# Fitting a minibinder to the NUDIX enzyme YjhB

A surface crowded with charged side chains is an awkward thing to bind. Covering it means displacing water, and every charge on the binder can meet a friend or a rival. That is the problem posed by this site on YjhB, a NUDIX-family ADP-ribose pyrophosphatase from Pseudomonas. All structures and binding outcomes here are computed, not measured.

Target sequence: MRVRKSARLLVVSPARRILLFRFAHASGALNGSSYWATPGGAVEEGETFASAALRELLEETGIRAPSLGEPVGFRRFEMRMSDGEVVEALEHYFYVRAATEEVCNSLWTTEERAVIAEHRWWTLDDLPLSEETIWPERLTEMVARALAA

Starting binder: DDDFYAQLLEAFPQSPDAFVAFLKSQDPDVTFDGVAARMAALISRARRAGDPELLRIFKRNYREFRRQQ

Predicted structure:
Amino acid sequence: MRVRKSARLLVVSPARRILLFRFAHASGALNGSSYWATPGGAVEEGETFASAALRELLEETGIRAPSLGEPVGFRRFEMRMSDGEVVEALEHYFYVRAATEEVCNSLWTTEERAVIAEHRWWTLDDLPLSEETIWPERLTEMVARALAA
Amino acid sequence: DDDFYAQLLEAFPQSPDAFVAFLKSQDPDVTFDGVAARMAALISRARRAGDPELLRIFKRNYREFRRQQ
Repeated sequence: MRVRKSARLLVVSPARRILLFRFAHASGALNGSSYWATPGGAVEEGETFASAALRELLEETGIRAPSLGEPVGFRRFEMRMSDGEVVEALEHYFYVRAATEEVCNSLWTTEERAVIAEHRWWTLDDLPLSEETIWPERLTEMVARALAA
Repeated sequence: DDDFYAQLLEAFPQSPDAFVAFLKSQDPDVTFDGVAARMAALISRARRAGDPELLRIFKRNYREFRRQQ
């Protein structure tokens, strides 16, 4: 089984809200699925997890950060890709303090524009109460660890 | 370990206060955010287990905990 490395971002605003994107797939193996997930994406050749995190942060939100701390969370699980391939996903999560709640989509790839239906800044306290599918499952715990550090 | 977890599962459905009391008996320095994170973990577990009654109770008690803070 192929290992797919990804960098994800816990982007928290001054209002203590976390940025999630709603992914909605209208084609491919994931057609009909919809879920909220953190910003992020695959680690590309020649990148570290941290450099991929910075790139994805800029691409998906327009936020420039000079550096990131150590990962605050990790996940390993089997994941179905949009092309139907099942991979072993290996994710590193990085905490980011956003200065504002502005999200710039000018750098979104064609693929991102196809599947990102919307974004929302979620009040951290509301996450456990949501009826919607939110990934990662233990997001609230991960954020709490990041804030305690 | 198993005994500690079983006690968490007994305390949280009763009330947020019972849950906090148990957590503080094990770690007096536990923070508000630390309690909330453990409650969120129990909510996630109930959702994964597909137990809608337990999930409803856990969500209700989580709301009450947040309101009191």

The 69-residue starting design has no reliable predicted placement on the target. It serves as the current lead until a trial improves on it.

## Trial 1: R48E

Problem: Is R48E predicted to improve on the current lead?

Solution: Yes, and it becomes the current lead. The binder now settles into place, with its Glu48, in helix 3, lying against target Glu137 and Arg138 and forming a salt bridge to the latter. Reversing the charge probably suits that arginine.

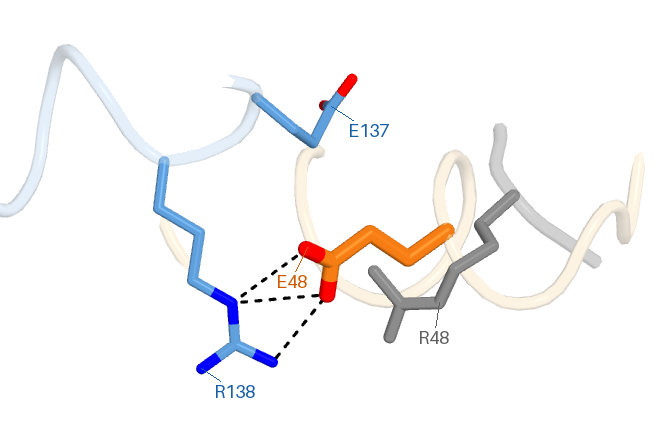
R48E beside Glu137 and Arg138, with the old side chain gray, the new one orange and target residues blue. These views use one predicted model apiece and draw its polar contacts as dashes; the text goes by what most predictions agree on, which may be fewer bonds.

## Trial 2: E48Q and R66D

Problem: Would E48Q with R66D give a better predicted binder?

Solution: No, a far worse one, with no dependable placement. Glutamine cannot keep binder Glu48's salt bridge to target Arg138. In helix 4, aspartate puts an acid where Arg66 touched target Asp125. Either could be responsible.

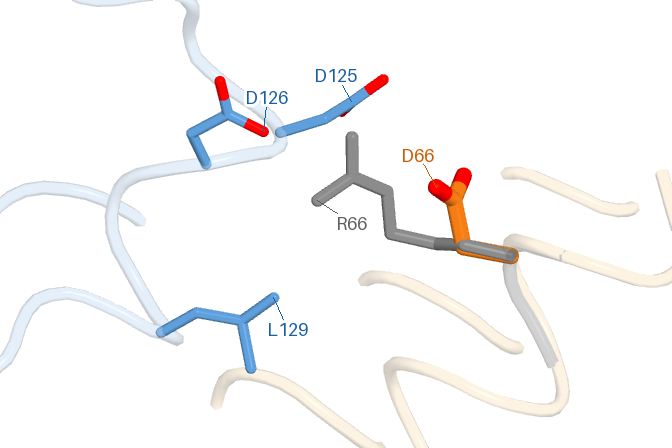
R66D laid onto the earlier pose, with target Asp125, Asp126 and Leu129.

## Trial 3: I43L and R47N

Problem: Do I43L and R47N compromise predicted recognition of the target?

Solution: Yes, severely, and the docking becomes uncertain. In the binder's helix 3, Ile43 rested on target Pro128, while Arg47 hydrogen-bonded to that proline's backbone and paired with target Glu137. Asparagine lacks arginine's reach and charge, though leucine's different branching may also matter.

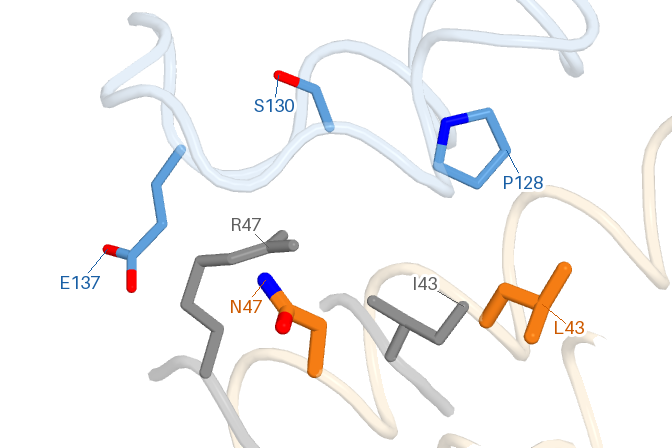
R47N and I43L with target Pro128, Ser130 and Glu137.

## Trial 4: E48M and Y62T

Problem: Are E48M and Y62T predicted to be enhancing, neutral or detrimental?

Solution: Strongly detrimental, leaving no clear binding mode. Methionine gives up the charge that paired with target Arg138. Binder Tyr62, in helix 4, covered target Pro128 and Leu129 and hydrogen-bonded to Asp125's backbone, a span threonine is probably too short for. The two effects cannot be separated.

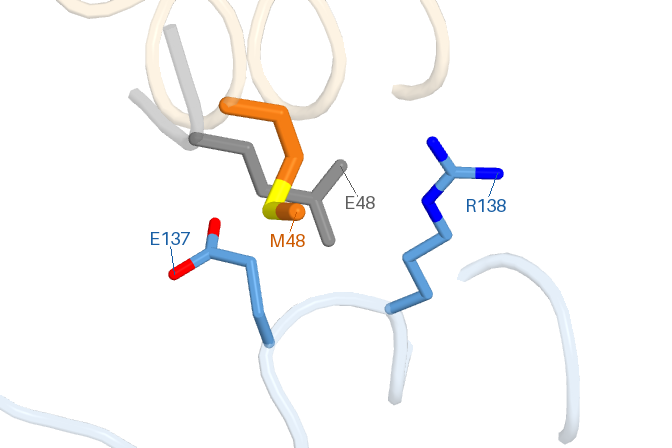
E48M laid onto the earlier pose, with target Glu137 and Arg138.

## Trial 5: D3E and A37V

Problem: Does the variant with D3E and A37V lose predicted affinity?

Solution: No, it gains, and both changes enter the current lead. Binder Val37, in helix 3, reaches target Glu141 and Ala144, where alanine made no lasting contact, and binder Ser44 now meets target Arg138. Position 3, in helix 1, stays off the interface, so the added packing is the likelier, though unproven, cause.

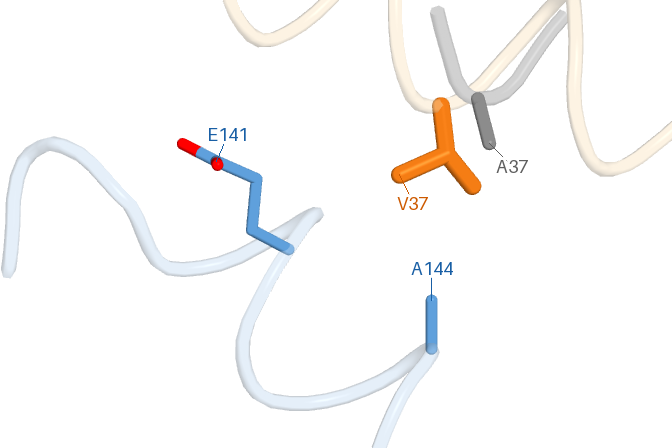
A37V with target Glu141 and Ala144.

## Trial 6: S44N and R47V

Problem: Are S44N and R47V predicted to improve on the current lead?

Solution: No, they are a large step backward, with no trustworthy pose. Binder Ser44 sat against target Glu137 and Arg138, hydrogen-bonding to the glutamate's side chain and backbone, and asparagine may fit poorly there. Valine's side chain can supply neither Arg47's hydrogen bond nor its salt bridge.

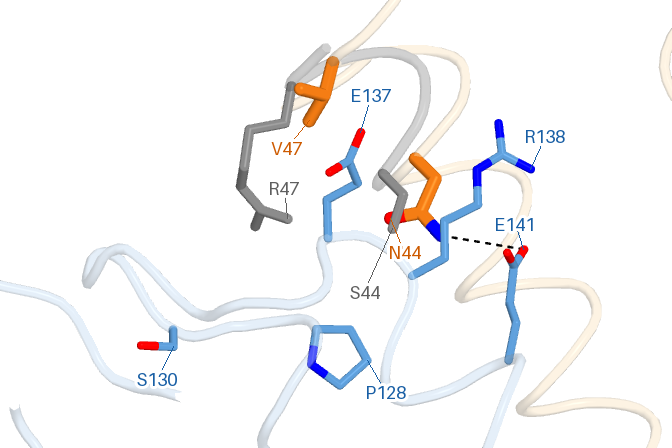
S44N and R47V with target Pro128, Glu137 and Arg138.

## Trial 7: A40Y and R47F

Problem: Would A40Y with R47F give a better predicted binder?

Solution: No, a much worse one that finds no definite placement. Binder Ala40, in helix 3, nestled against target Pro128 and Thr140, where tyrosine may lack room. Phenylalanine also removes Arg47's polar contacts, so crowding alone cannot be blamed.

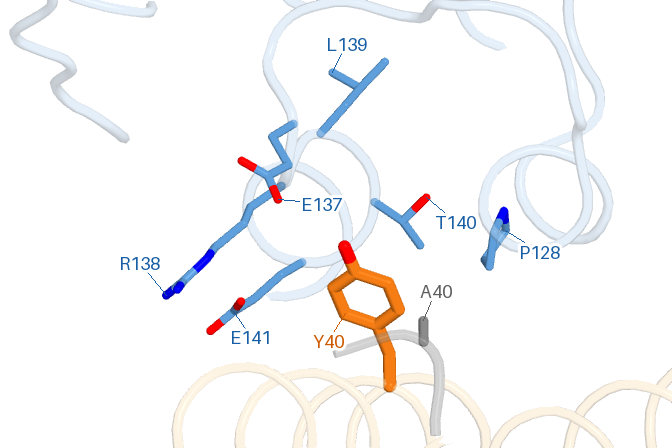
A40Y among target residues including Pro128 and Thr140.

## Trial 8: K59L

Problem: Does K59L compromise predicted recognition?

Solution: Yes, badly, and the pose is no longer reliable. Binder Lys59, in helix 4, lay along target Leu129 and formed a salt bridge with Glu131 in the adjoining loop. Leucine offers only hydrocarbon, which suggests the charged tip matters.

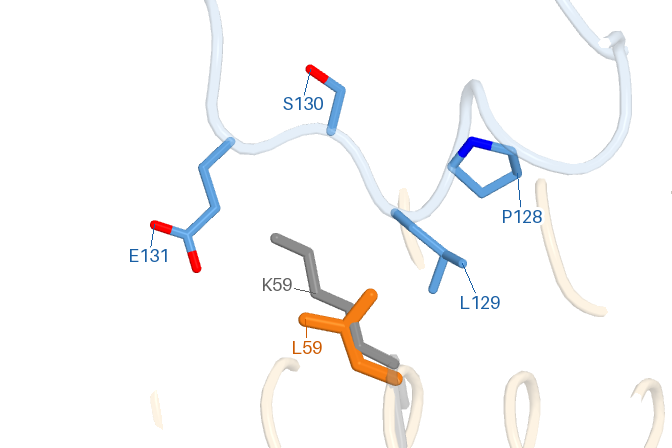
K59L with target Leu129 and Glu131.

## Trial 9: R45D and R66L

Problem: Are R45D and R66L predicted to be enhancing, neutral or detrimental?

Solution: Enhancing, and both join the current lead. Binder Arg45, in helix 3, sat near the like charge of target Arg138, and aspartate forms a salt bridge there instead. Leu66 keeps touching target Asp125 but gives up arginine's salt bridge to it. Turning repulsion into attraction plausibly helps, although neither change is tested alone.

Elsewhere, binder Asp33 pairs with target Arg16, and Tyr62 leans against target Asp125. In exchange, Val37 leaves target Glu141, Ser44 loses its hydrogen bonds to target Glu137, and Glu48 sits close to that acid's like charge.

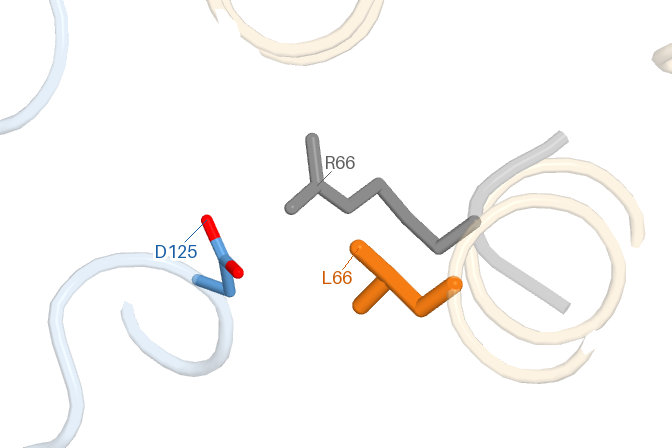
R66L with target Asp125.

## Trial 10: A41G and S44V

Problem: Does the variant with A41G and S44V lose predicted affinity?

Solution: No, it is about equal, so the current lead stands. In binder helix 3, Ala41 rested on target Glu141, while glycine only grazes Glu141 and Arg138. Val44 meets target Arg138 as serine did, and Val37 regains Glu141. Serine's hydroxyl seems dispensable at this stage.

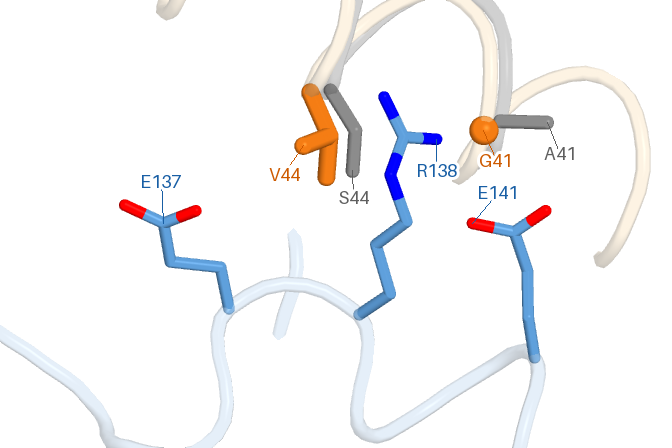
S44V and A41G with target Glu137, Arg138 and Glu141.

## Trial 11: D2E and A41G

Problem: Are D2E and A41G predicted to improve on the current lead?

Solution: No, they are roughly equal to it and are not kept. Binder position 2, in helix 1, makes no persistent contact either way. Gly41 again only brushes the target, suggesting that alanine's methyl contributes little.

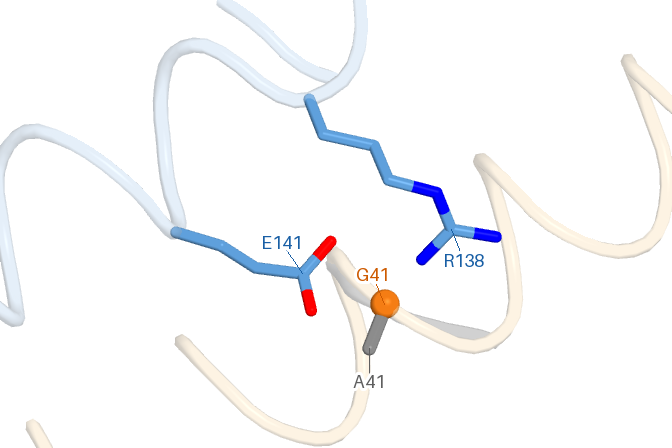
A41G with target Arg138 and Glu141.

## Trial 12: F22L

Problem: Would F22L give a better predicted binder?

Solution: Yes, and it becomes the current lead. Binder position 22, in helix 2, has no steady hold on the target as either residue, so contacts do not explain the gain.

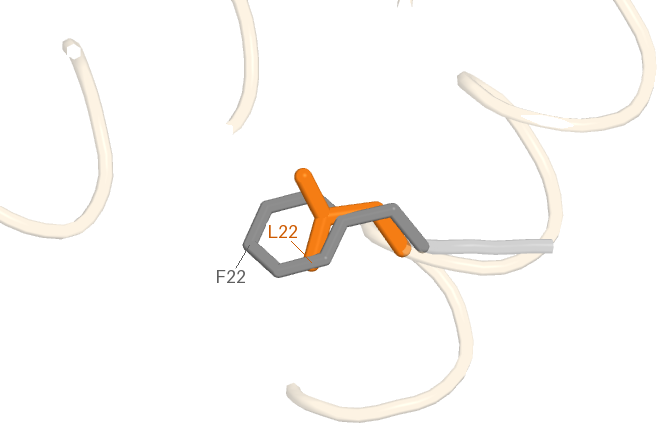
F22L, with no target residue close enough to draw.

## Trial 13: K59M and R63V

Problem: Do K59M and R63V compromise predicted recognition?

Solution: Yes, severely, with no convincing docking left. Both original side chains in binder helix 4 lay against target Leu129. Methionine cannot pair with target Glu131, and valine is much shorter than arginine. Either loss could matter.

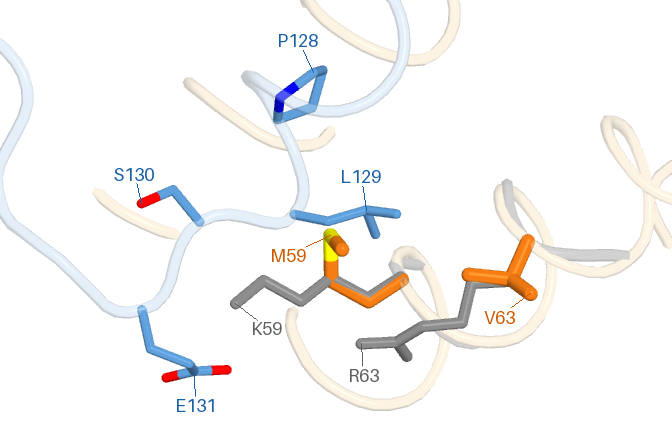
K59M and R63V laid onto the earlier pose, with target Leu129 and Glu131.

## Trial 14: K59L

Problem: On the current lead, is K59L predicted to be enhancing, neutral or detrimental?

Solution: Detrimental, though this time the binder stays docked. Its Leu59 still touches target Leu129, and its Arg47 gains a hydrogen bond to target Ser130's backbone. The salt bridge to target Glu131 is gone, and neither contact appears to make up for it.

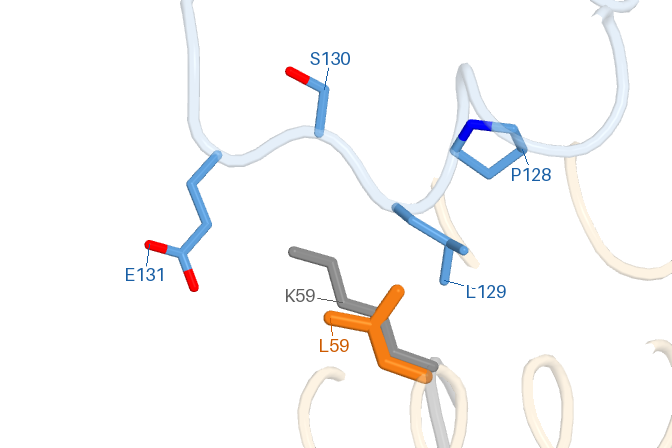
K59L with target Leu129, Ser130 and Glu131.

## Trial 15: R63I

Problem: Does the R63I variant lose predicted affinity?

Solution: Yes, a great deal. Binder Ile63 touches target Leu129 just as arginine did, so the contacts leave the loss unexplained. Arginine's length or its charge near this acidic surface may matter.

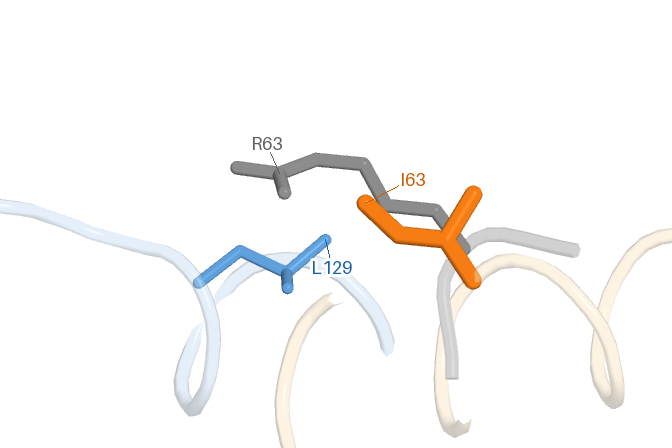
R63I with target Leu129.

## Trial 16: R47K

Problem: Is R47K predicted to improve on the current lead?

Solution: No, it is roughly equal and is not adopted. Binder Lys47 preserves the hydrogen bond to target Pro128's backbone. A long, positive donor seems sufficient, consistent with the poor showing of variants carrying asparagine, valine or phenylalanine here.

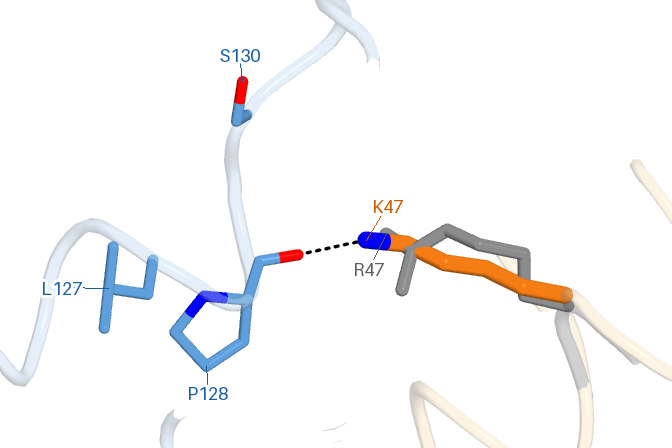
R47K with target Leu127, Pro128 and Ser130.

## Trial 17: L42A

Problem: Would L42A give a better predicted binder?

Solution: No, an equivalent one, so Leu42 stays. Although it lies in the binder's helix 3, neither side chain consistently reaches the target, which probably explains the tolerance.

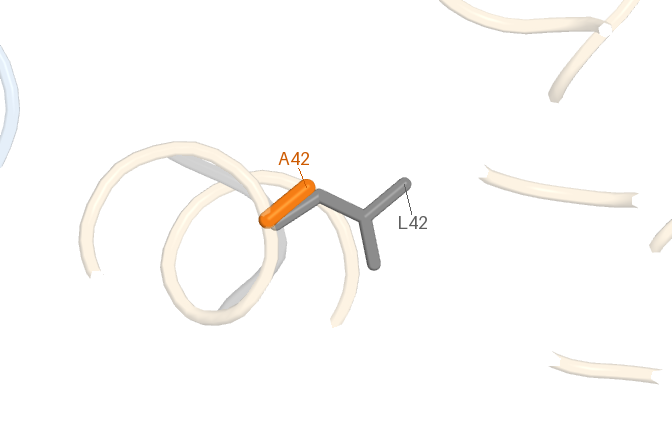
L42A, with no target residue close enough to draw.

## Trial 18: E48R and L66R

Problem: Do E48R and L66R compromise predicted recognition?

Solution: Yes, though the binder remains docked. Its Arg48 trades target Arg138 for a salt bridge with Glu137, and Arg66 pairs with target Asp125. Binder Val37, Ala41 and Ser44 rearrange their contacts around target Arg138 and Glu141, while Asp33 loses target Arg16 and Tyr62 stops resting against Asp125. The new salt bridges apparently do not repay these losses, though neither change is isolated.

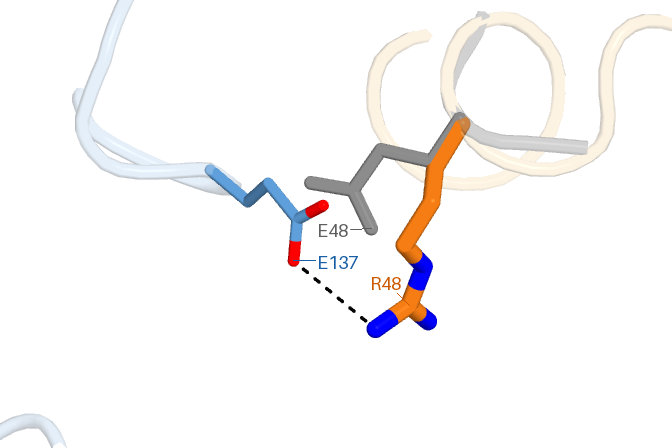
E48R with target Glu137, the old binder laid onto the new pose.

## What this target wants

The best design comes from trial 12 and carries D3E, F22L, A37V, R45D, R48E and R66L. It is predicted to bind far better than the start, with a confidently modelled interface.

Final binder: DDEFYAQLLEAFPQSPDAFVALLKSQDPDVTFDGVAVRMAALISDAREAGDPELLRIFKRNYREFLRQQ

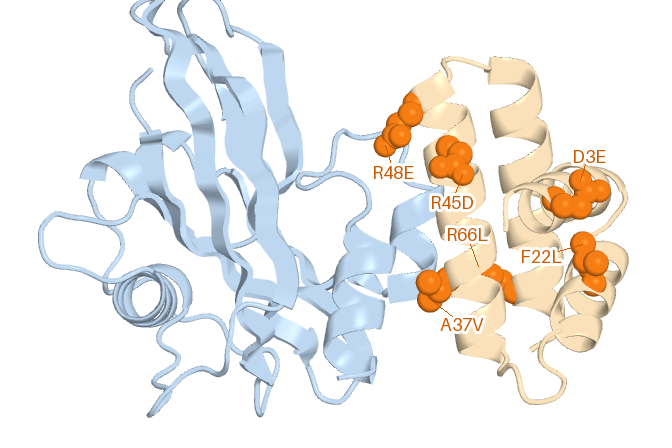
The final complex, with the target pale blue, the binder pale orange and side chains that differ from the start as orange spheres.

The predictions favor a binder that grips with helices 3 and 4. In helix 3, they favor acids at 45 and 48 facing target Arg138, with Asp33 reaching target Arg16. Position 47 suits arginine or lysine, donating to target Pro128's backbone. Compact nonpolar residues fill in: Val37 against target Ala144, Ala40 against Pro128 and Thr140, and Ile43 against Pro128. Positions 41, 42 and 44 tolerate the modest swaps tried.

In helix 4, they favor Lys59 pairing with target Glu131, Arg63 alongside target Leu129, and Tyr62 spanning target Asp125, Pro128 and Leu129. Leu66 sits against Asp125, though its own contribution is unresolved. Away from the interface, Leu22 is preferred to phenylalanine.

The clearest thing to avoid is replacing Lys59 or Arg63 with a branched hydrocarbon, even beside the target's leucine. Combined changes also argue, less firmly, against positive charge facing target Arg138, neutral residues at 47 or 48, a bulky residue at 40 and a short one at 62.